# Designing a minibinder against a DUF3052 domain-containing protein

A phenylalanine on a helix, surrounded by nonpolar side chains and a rim of acidic ones, marks this site on a DUF3052 domain-containing protein from Cytophagales. A 94-residue minibinder meets it mainly through its N-terminal loop and first helix. Binding is not measured here: every structure and outcome comes from computational prediction.

Target sequence: MSTPLFKKLGLKDGQKVILLNFPENYFDLLVEVPEVEECEDGELADFVHWFGTELIDLRKDISTFCNRIHQNGMIWVSWPKKSSKIATDLNYNSVKGVVSKYGLVDVKVSAIDETWTATKYVIPLKDRK

Starting binder: QNPLMKTEAEHRIFRNQLLKGATREFLLKYGGDVEIDRVEAEELKPNVYDVNIIYLNEAQKEIIERVSKEHKADRKAKGEELEIKLFPAKDVNQ

A model of the two together, with the target as the first chain:
């Protein structure tokens, strides 16, 4: 039996979430939808998920959301799988090259669906306040 | 543009998509073997939604209706009002 996507992502009841450029079927893919709320301006998120196809967009966007998580929060970065045939300069290494500059470490890779893959980033335990 | 600076339309999309996913989950969890083609959700005004449930098996109309009423009551206890309509897929698909 496969692990449901919401568990693979670490999505849980009570979380404040930020979703950026998410696909229209995002919540359908979860199978079970935790009781989450959209994160409001002025509060920190438990869960951030960014979708994109171009490295330049990730470079532009990362500075706006890299500091929007709690110390125990997570940031998922998704890009198209090679099999999707969507043109992209994003891959595991190019994403890591950008995101790591913001003091985040990659801890997990997961498929989202047949189109998207993702890497999970967190604040390293030693850097948490 | 700042991606965290979302328009009201973008916030509405988030809320609509979350609600349609939660509605589908509720139906599948409490409806047994119900066959749902899709759920559609549209915010009319704050905390008030139109919800369309498109179902595949017409013999399941009554159980889907009952579970939908339970979902509506559950959401109302949380401050949301759902206006739920059921459609057999044949009436809305080609």
């Amino acid at each position: 039996m496969s692990t449901p996507l919401f568990k693979k992502l670490g999505l849980k009841d009570g979380q404040k979430v930020i979703l950026l450029n998410f696909p229209e079927n995002y919540f359908d893919l979860l199978v079970e939808v935790p009781e989450v709320e959209e994160c409001e301006d002025g509060e920190l998120a438990d869960f951030v998920h960014w979708f994109g196809t171009e490295l330049i967009d990730l470079r532009k966007d990362i500075s706006t959301f890299c500091n929007r998580i709690h110390q125990n929060g997570m940031i998922w970065v998704s890009w198209p799988k090679k099999s999707s045939k969507i043109a992209t300069d994003l891959n595991y290494n190019s994403v890591k090259g950008v995101v790591s500059k913001y003091g985040l470490v990659d801890v997990k890779v997961s498929a989202i669906d047949e189109t998207w893959t993702a890497t999970k980033y967190v604040i390293p335990l030693k850097d948490r306040k | 543009q700042n991606p965290l600076m979302k328009t009201e339309a973008e916030h509405r999309i988030f809320r609509n998509q979350l609600l349609k996913g939660a509605t589908r989950e509720f139906l599948l969890k409490y409806g047994g073997d119900v066959e749902i083609d899709r759920v559609e959700a549209e915010e009319l005004k704050p905390n008030v939604y139109d919800v369309n449930i498109i179902y595949l098996n017409e013999a399941q109309k009554e159980i889907i209706e009952r579970v939908s009423k339970e979902h509506k009551a559950d959401r109302k206890a949380k401050g949301e009002e759902l206006e739920i309509k059921l459609f057999p897929a044949k009436d809305v698909n080609q």

Each round makes one substitution in the current lead, the best design so far.

## Round 1: G21L

Is the G21L variant predicted to be the better binder?

Prediction: No, worse, so the starting design stays. Binder Gly21, in helix 1, only grazes target Phe27, Asp28 and Val33. With leucine there, the binder cannot be placed reliably. The helix may lie too close to the target to admit a bulky side chain.

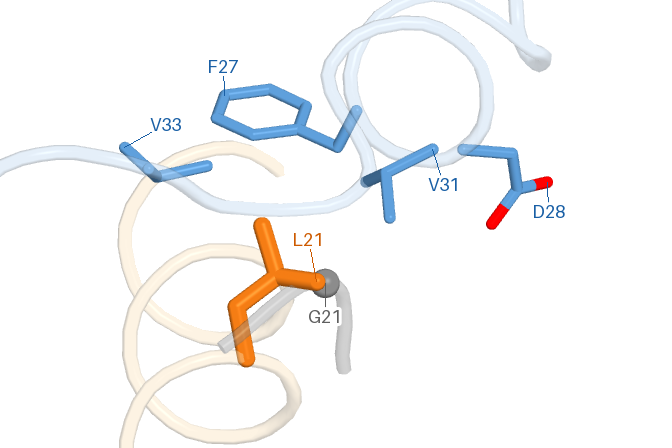
G21L, with the old residue gray, the new one orange, and target Phe27, Asp28, Val31 and Val33 blue. Throughout, dashed lines are the polar contacts of just the one model drawn; the description keeps to bonds found in a majority of the models.

## Round 2: F14L

Would the F14L variant bind less well than the current lead?

Prediction: Yes, it is expected to bind less well. Binder Phe14, in helix 1, nestles against target Val17, Leu19, Phe22, Phe27 and Glu38. Leucine leaves the docking uncertain. It is hydrophobic too, but probably cannot fill this largely nonpolar patch as a broad ring does.

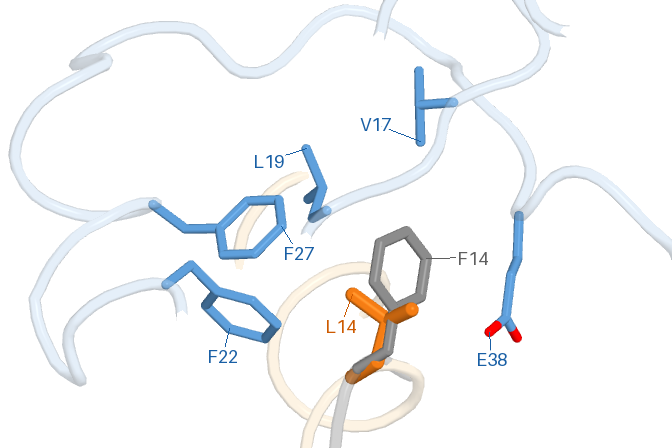
F14L among target Val17, Leu19, Phe22, Phe27 and Glu38.

## Round 3: N2F

A quick check on N2F: gain, loss or wash?

Prediction: A loss. Asn2, in the binder's N-terminal loop, only brushes target Thr64. The phenylalanine variant has no dependable placement, a result that so light a contact does not explain.

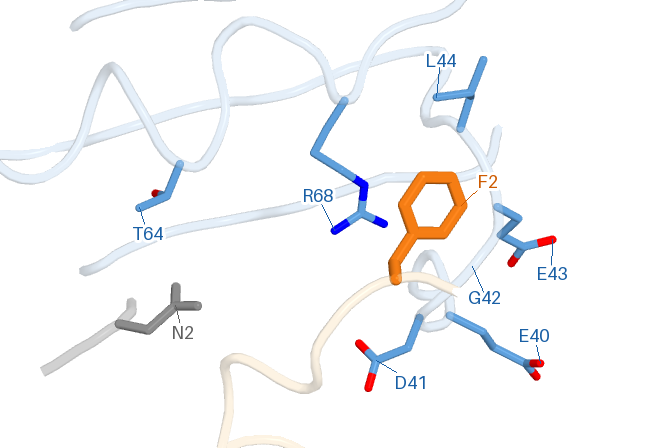
N2F laid onto the earlier design's pose, near target residues including Asp41, Leu44, Thr64 and Arg68.

## Round 4: L18K

Is L18K predicted to make the better binder?

Prediction: Yes, far better, and it becomes the current lead. Binder Leu18, in helix 1, rests on target Phe27 and Val36. Lysine keeps those contacts, adds target Val33 and hydrogen-bonds to the Val36 backbone, while binder Arg24 settles against target Asp28. Lysine's carbon chain seems to do leucine's job, with a charged tip that suits the acidic surroundings.

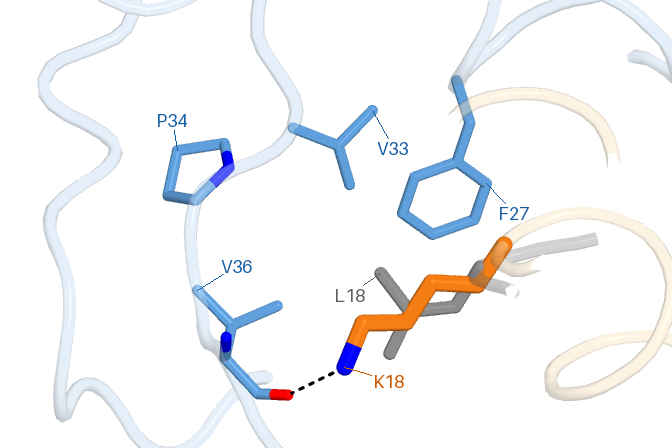
L18K beside target Phe27, Val33, Pro34 and Val36.

## Round 5: K20G

Would K20G weaken binding relative to the current lead?

Prediction: No, modelled binding is about the same, and the lead keeps Lys20. This helix 1 lysine forms a salt bridge with target Asp28 and a hydrogen bond to the backbone of target Glu24, whereas glycine scarcely reaches Asp28. Those polar links may be worth little on balance, since water competes for them.

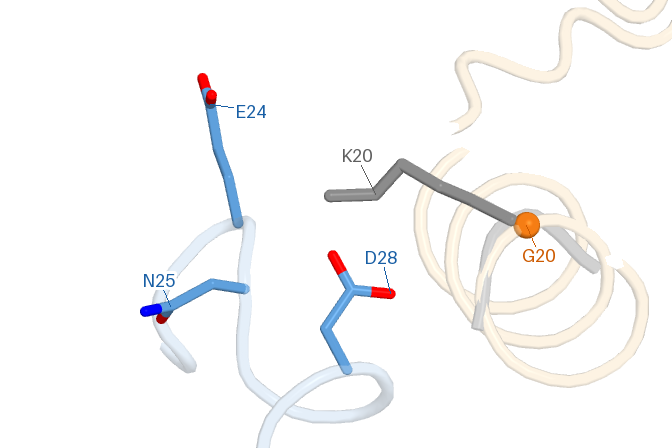
K20G opposite target Glu24, Asn25 and Asp28.

## Round 6: N2L

Is N2L a gain, a loss or a wash?

Prediction: A large loss. In the current lead, binder Asn2 lies against target Thr64; with leucine, no convincing complex emerges. Both hydrophobic replacements fare poorly, suggesting that this loop position prefers a small polar residue.

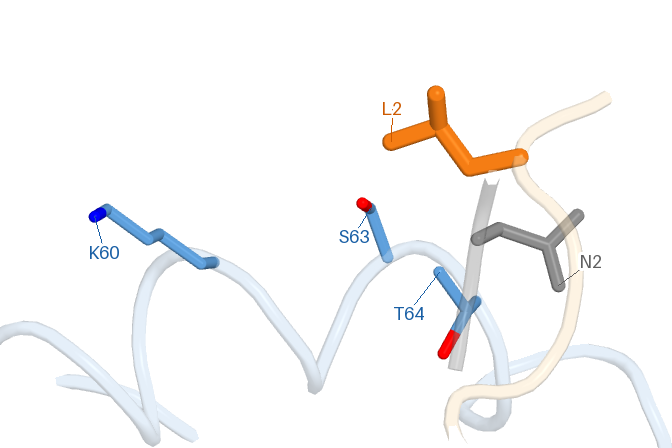
N2L near target Lys60, Ser63 and Thr64.

## Round 7: P3R

Is the P3R variant predicted to bind better?

Prediction: No, worse. Pro3, in the binder's loop, sits against Asp61 and Thr64 on a target helix. Arginine gains a salt bridge with Asp61 but gives up Thr64. Binder Leu4 also loses target Ile18, and binder Arg24 loses target Asp28. Proline's rigidity may position the loop, a benefit the new charge pair does not replace.

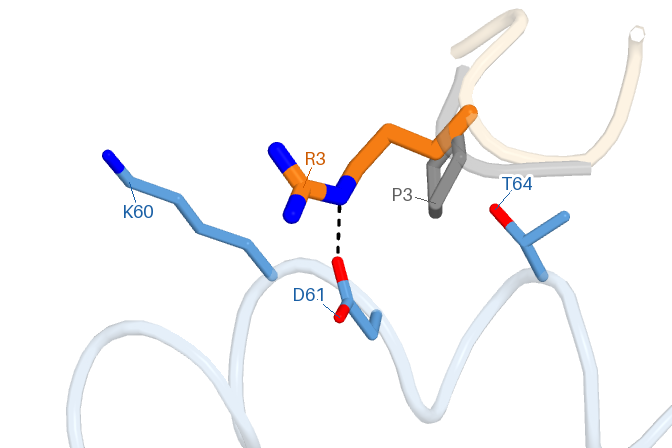
P3R beside target Lys60, Asp61 and Thr64.

## Round 8: R24H

Would the R24H variant bind less well than the current lead?

Prediction: Yes, weaker binding is expected. Binder Arg24, in helix 1, leans on target Asp28, which histidine hardly touches. Being shorter and mostly uncharged, histidine is probably a poorer partner for that carboxylate.

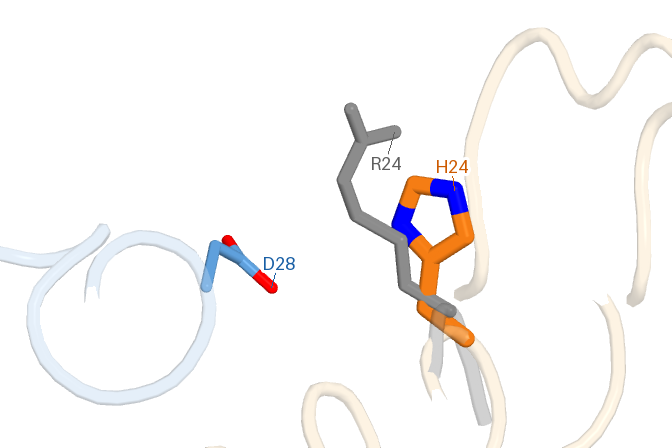
R24H facing target Asp28.

## Round 9: L4K

Gain, loss or wash for L4K?

Prediction: A large loss. Leu4, in the binder's loop, tucks among target Ile18, Leu20, Thr64, Phe65 and Arg68. Lysine abandons them for target Asp41. The loop rearranges: binder Asn2 meets target Arg68 and binder Met5 meets target Leu20, while binder Pro3 and Arg24 lose target Asp61 and Asp28, respectively. The likely cause is the cost of burying a charge in a mostly nonpolar pocket.

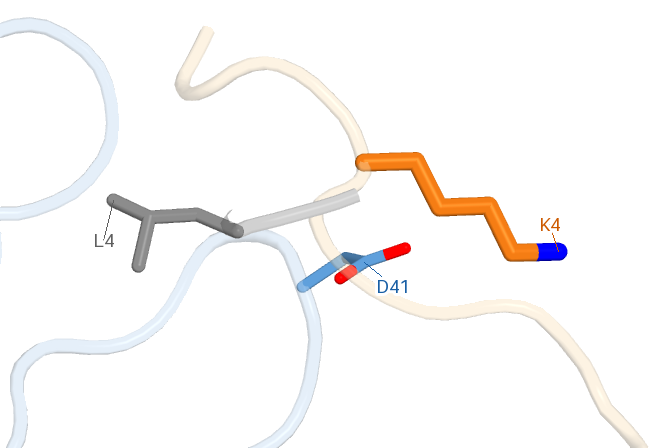
L4K near target Asp41, with the old binder laid onto the new pose.

## Round 10: R24Y

Is R24Y predicted to improve binding?

Prediction: No, it comes out worse. Binder Arg24 contacts target Asp28, but tyrosine finds no lasting partner. Together with the histidine result, this suggests that flexible reach and positive charge matter more here than bulk.

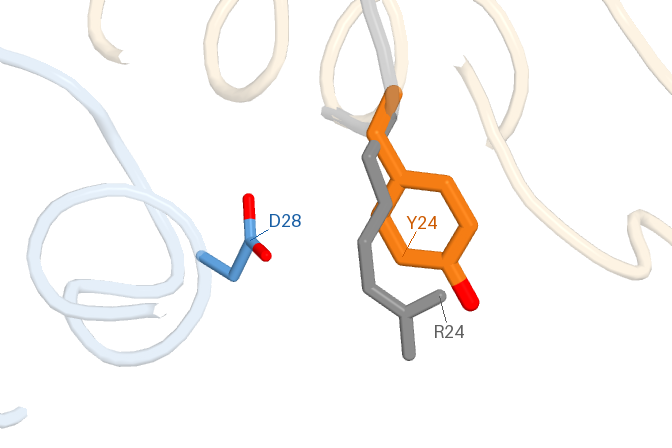
R24Y with target Asp28.

## Round 11: Q17R

Would the Q17R variant bind less well than the current lead?

Prediction: No, it is expected to bind far better, and Q17R is carried forward with L18K. Binder Gln17, in helix 1, touches target Phe22 and Glu24. Arginine retains both, reaches target Phe27 and hydrogen-bonds to the Phe22 backbone. Its longer side chain plausibly covers more aromatic surface while bringing positive charge to an acidic neighbourhood.

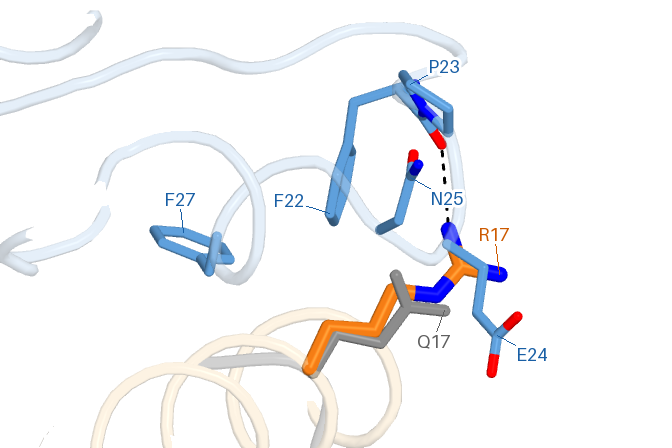
Q17R among target Phe22, Pro23, Glu24, Asn25 and Phe27.

## Round 12: K18Y

A quick check on K18Y: gain, loss or wash?

Prediction: A loss. Like binder Lys18, tyrosine lies against target Phe27, Val33 and Val36, but its hydrogen bond goes to the backbone of target Pro34 instead of Val36. Binder Lys20 also loses its bond to the target Glu24 backbone. With packing so similar, the missing positive charge may be responsible.

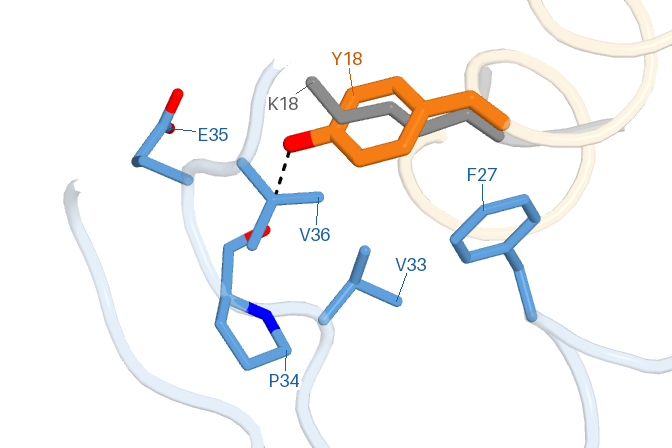
K18Y beside target Phe27 and Val33 through Val36.

## Round 13: E25A

Is the E25A variant predicted to be the better binder?

Prediction: Yes, better, and it takes over as the current lead. Binder Glu25, in helix 1, hydrogen-bonds to the target Val33 backbone but presses against target Glu32, another negative charge. Alanine just skims target Val31 and Glu32.

Elsewhere, binder Ala22 meets target Val33, and binder Lys29 and Arg75 form salt bridges with target Glu32 and Glu35, respectively. Binder Lys18 loses both its packing and its hydrogen bond with target Val36. Relief from repulsion, along with the new contacts, appears to outweigh these losses.

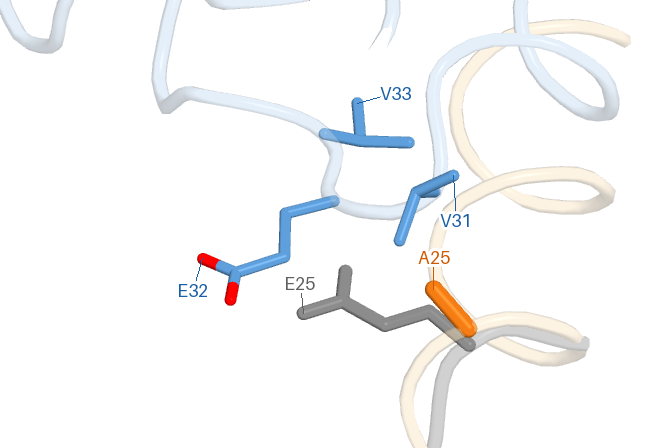
E25A near target Val31, Glu32 and Val33.

## Round 14: K29R

Would K29R weaken binding relative to the current lead?

Prediction: No, computed binding is comparable, and binder Lys29 stays. Either side chain at this helix 1 position forms a salt bridge with target Glu32, so the charge probably matters more than the group carrying it.

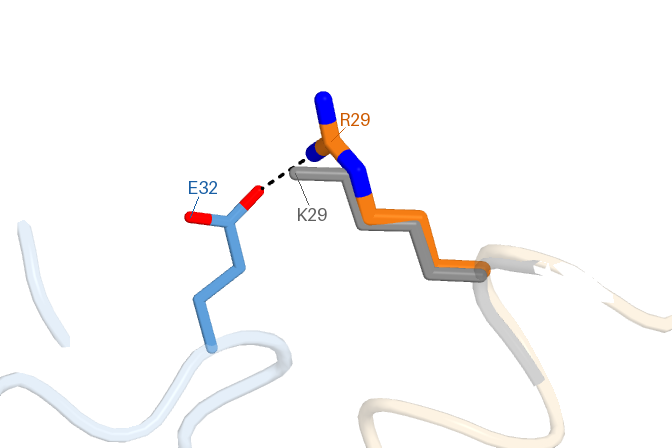
K29R facing target Glu32.

## Round 15: K18R

Is K18R a gain, a loss or a wash?

Prediction: A wash, leaving the lead unchanged. Binder Lys18 now rests only on target Phe27. Arginine adds packing with target Val33 and Glu35, a salt bridge to Glu35 and a hydrogen bond to the target Pro34 backbone. The extra contacts bring no clear benefit, suggesting that either long, positive side chain suffices.

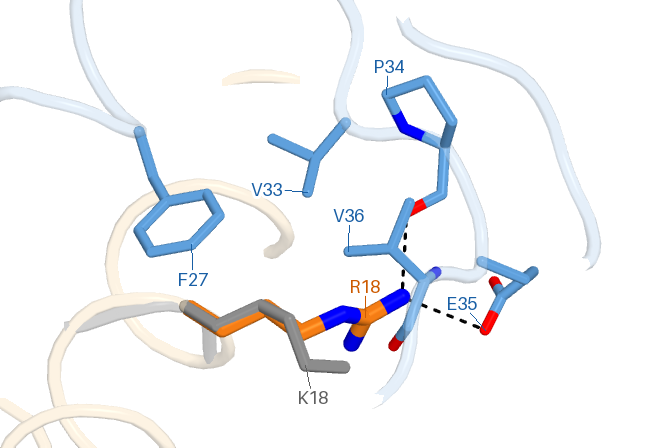
K18R beside target Phe27 and Val33 through Val36.

## Round 16: K20L

Is the K20L variant predicted to bind better?

Prediction: No, worse. Binder Lys20's links to target Asp28 and the Glu24 backbone give way to a faint touch on Asp28, and binder Arg24 loses its contact there. Glycine is tolerated in an earlier lead without those links, so the trouble may be a bulky nonpolar group beside the acid.

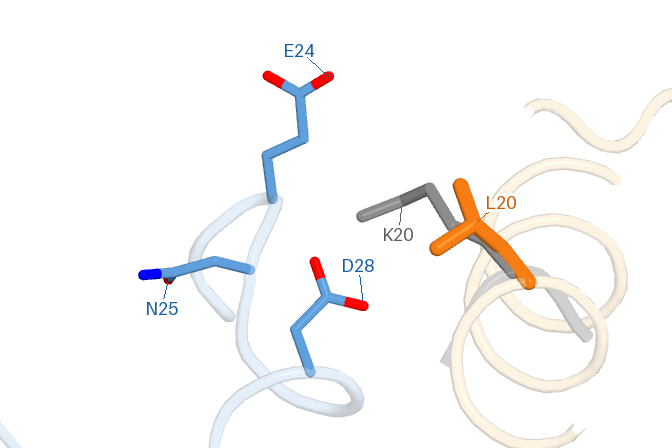
K20L opposite target Glu24, Asn25 and Asp28.

## Round 17: F14H

Would the F14H variant bind less well than the current lead?

Prediction: Yes, far weaker binding is expected. Binder Phe14 occupies the patch around target Val17, Leu19, Phe22 and Phe27, whereas the histidine variant has no trustworthy docking. A smaller, polar ring probably suits this surface poorly. Since leucine also falls short, both size and hydrophobicity seem to count.

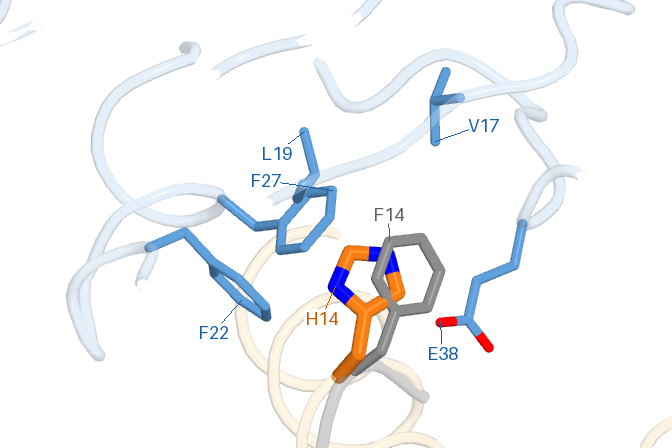
F14H laid onto the earlier design's pose, among target Val17, Leu19, Phe22, Phe27 and Glu38.

## The final design: Q17R/L18K/E25A

The best design overall carries Q17R/L18K/E25A. It is predicted to bind far better than the start, with a confidently modelled interface.

Final binder: QNPLMKTEAEHRIFRNRKLKGATRAFLLKYGGDVEIDRVEAEELKPNVYDVNIIYLNEAQKEIIERVSKEHKADRKAKGEELEIKLFPAKDVNQ

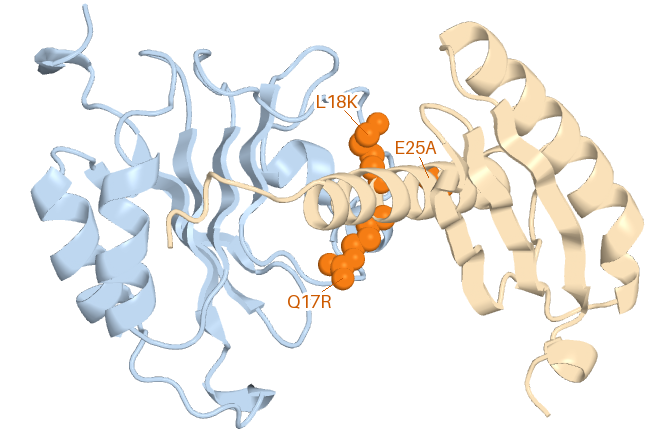
The final complex, with the target pale blue, the binder pale orange and the Q17R/L18K/E25A side chains as orange spheres.

## What this target wants from a binder

The predictions favor hydrophobic anchors at binder Leu4, between the target's Ile18, Leu20 and Phe65, and at binder Phe14, against target Val17, Leu19, Phe22 and Phe27. Around them, the binder does best keeping polar Asn2 and rigid Pro3 in its loop, and tiny Gly21 where helix 1 passes the target.

Along the acidic rim, they favor long, positive binder side chains: arginine at 17 and 24, and lysine or arginine at 18 and 29. Binder Lys6 and His11 engage target Glu38, and binder Arg75 and Lys78 pair with target Glu35, though none of these is varied. Binder position 25 does better with small, neutral alanine, and position 20 accepts lysine or glycine.

The predictions argue against an acid next to target Glu32 and, in the binder, against lysine at 4, a smaller or polar residue at 14, bulky hydrophobic groups at 2, 20 or 21, and aromatic replacements at 18 or 24.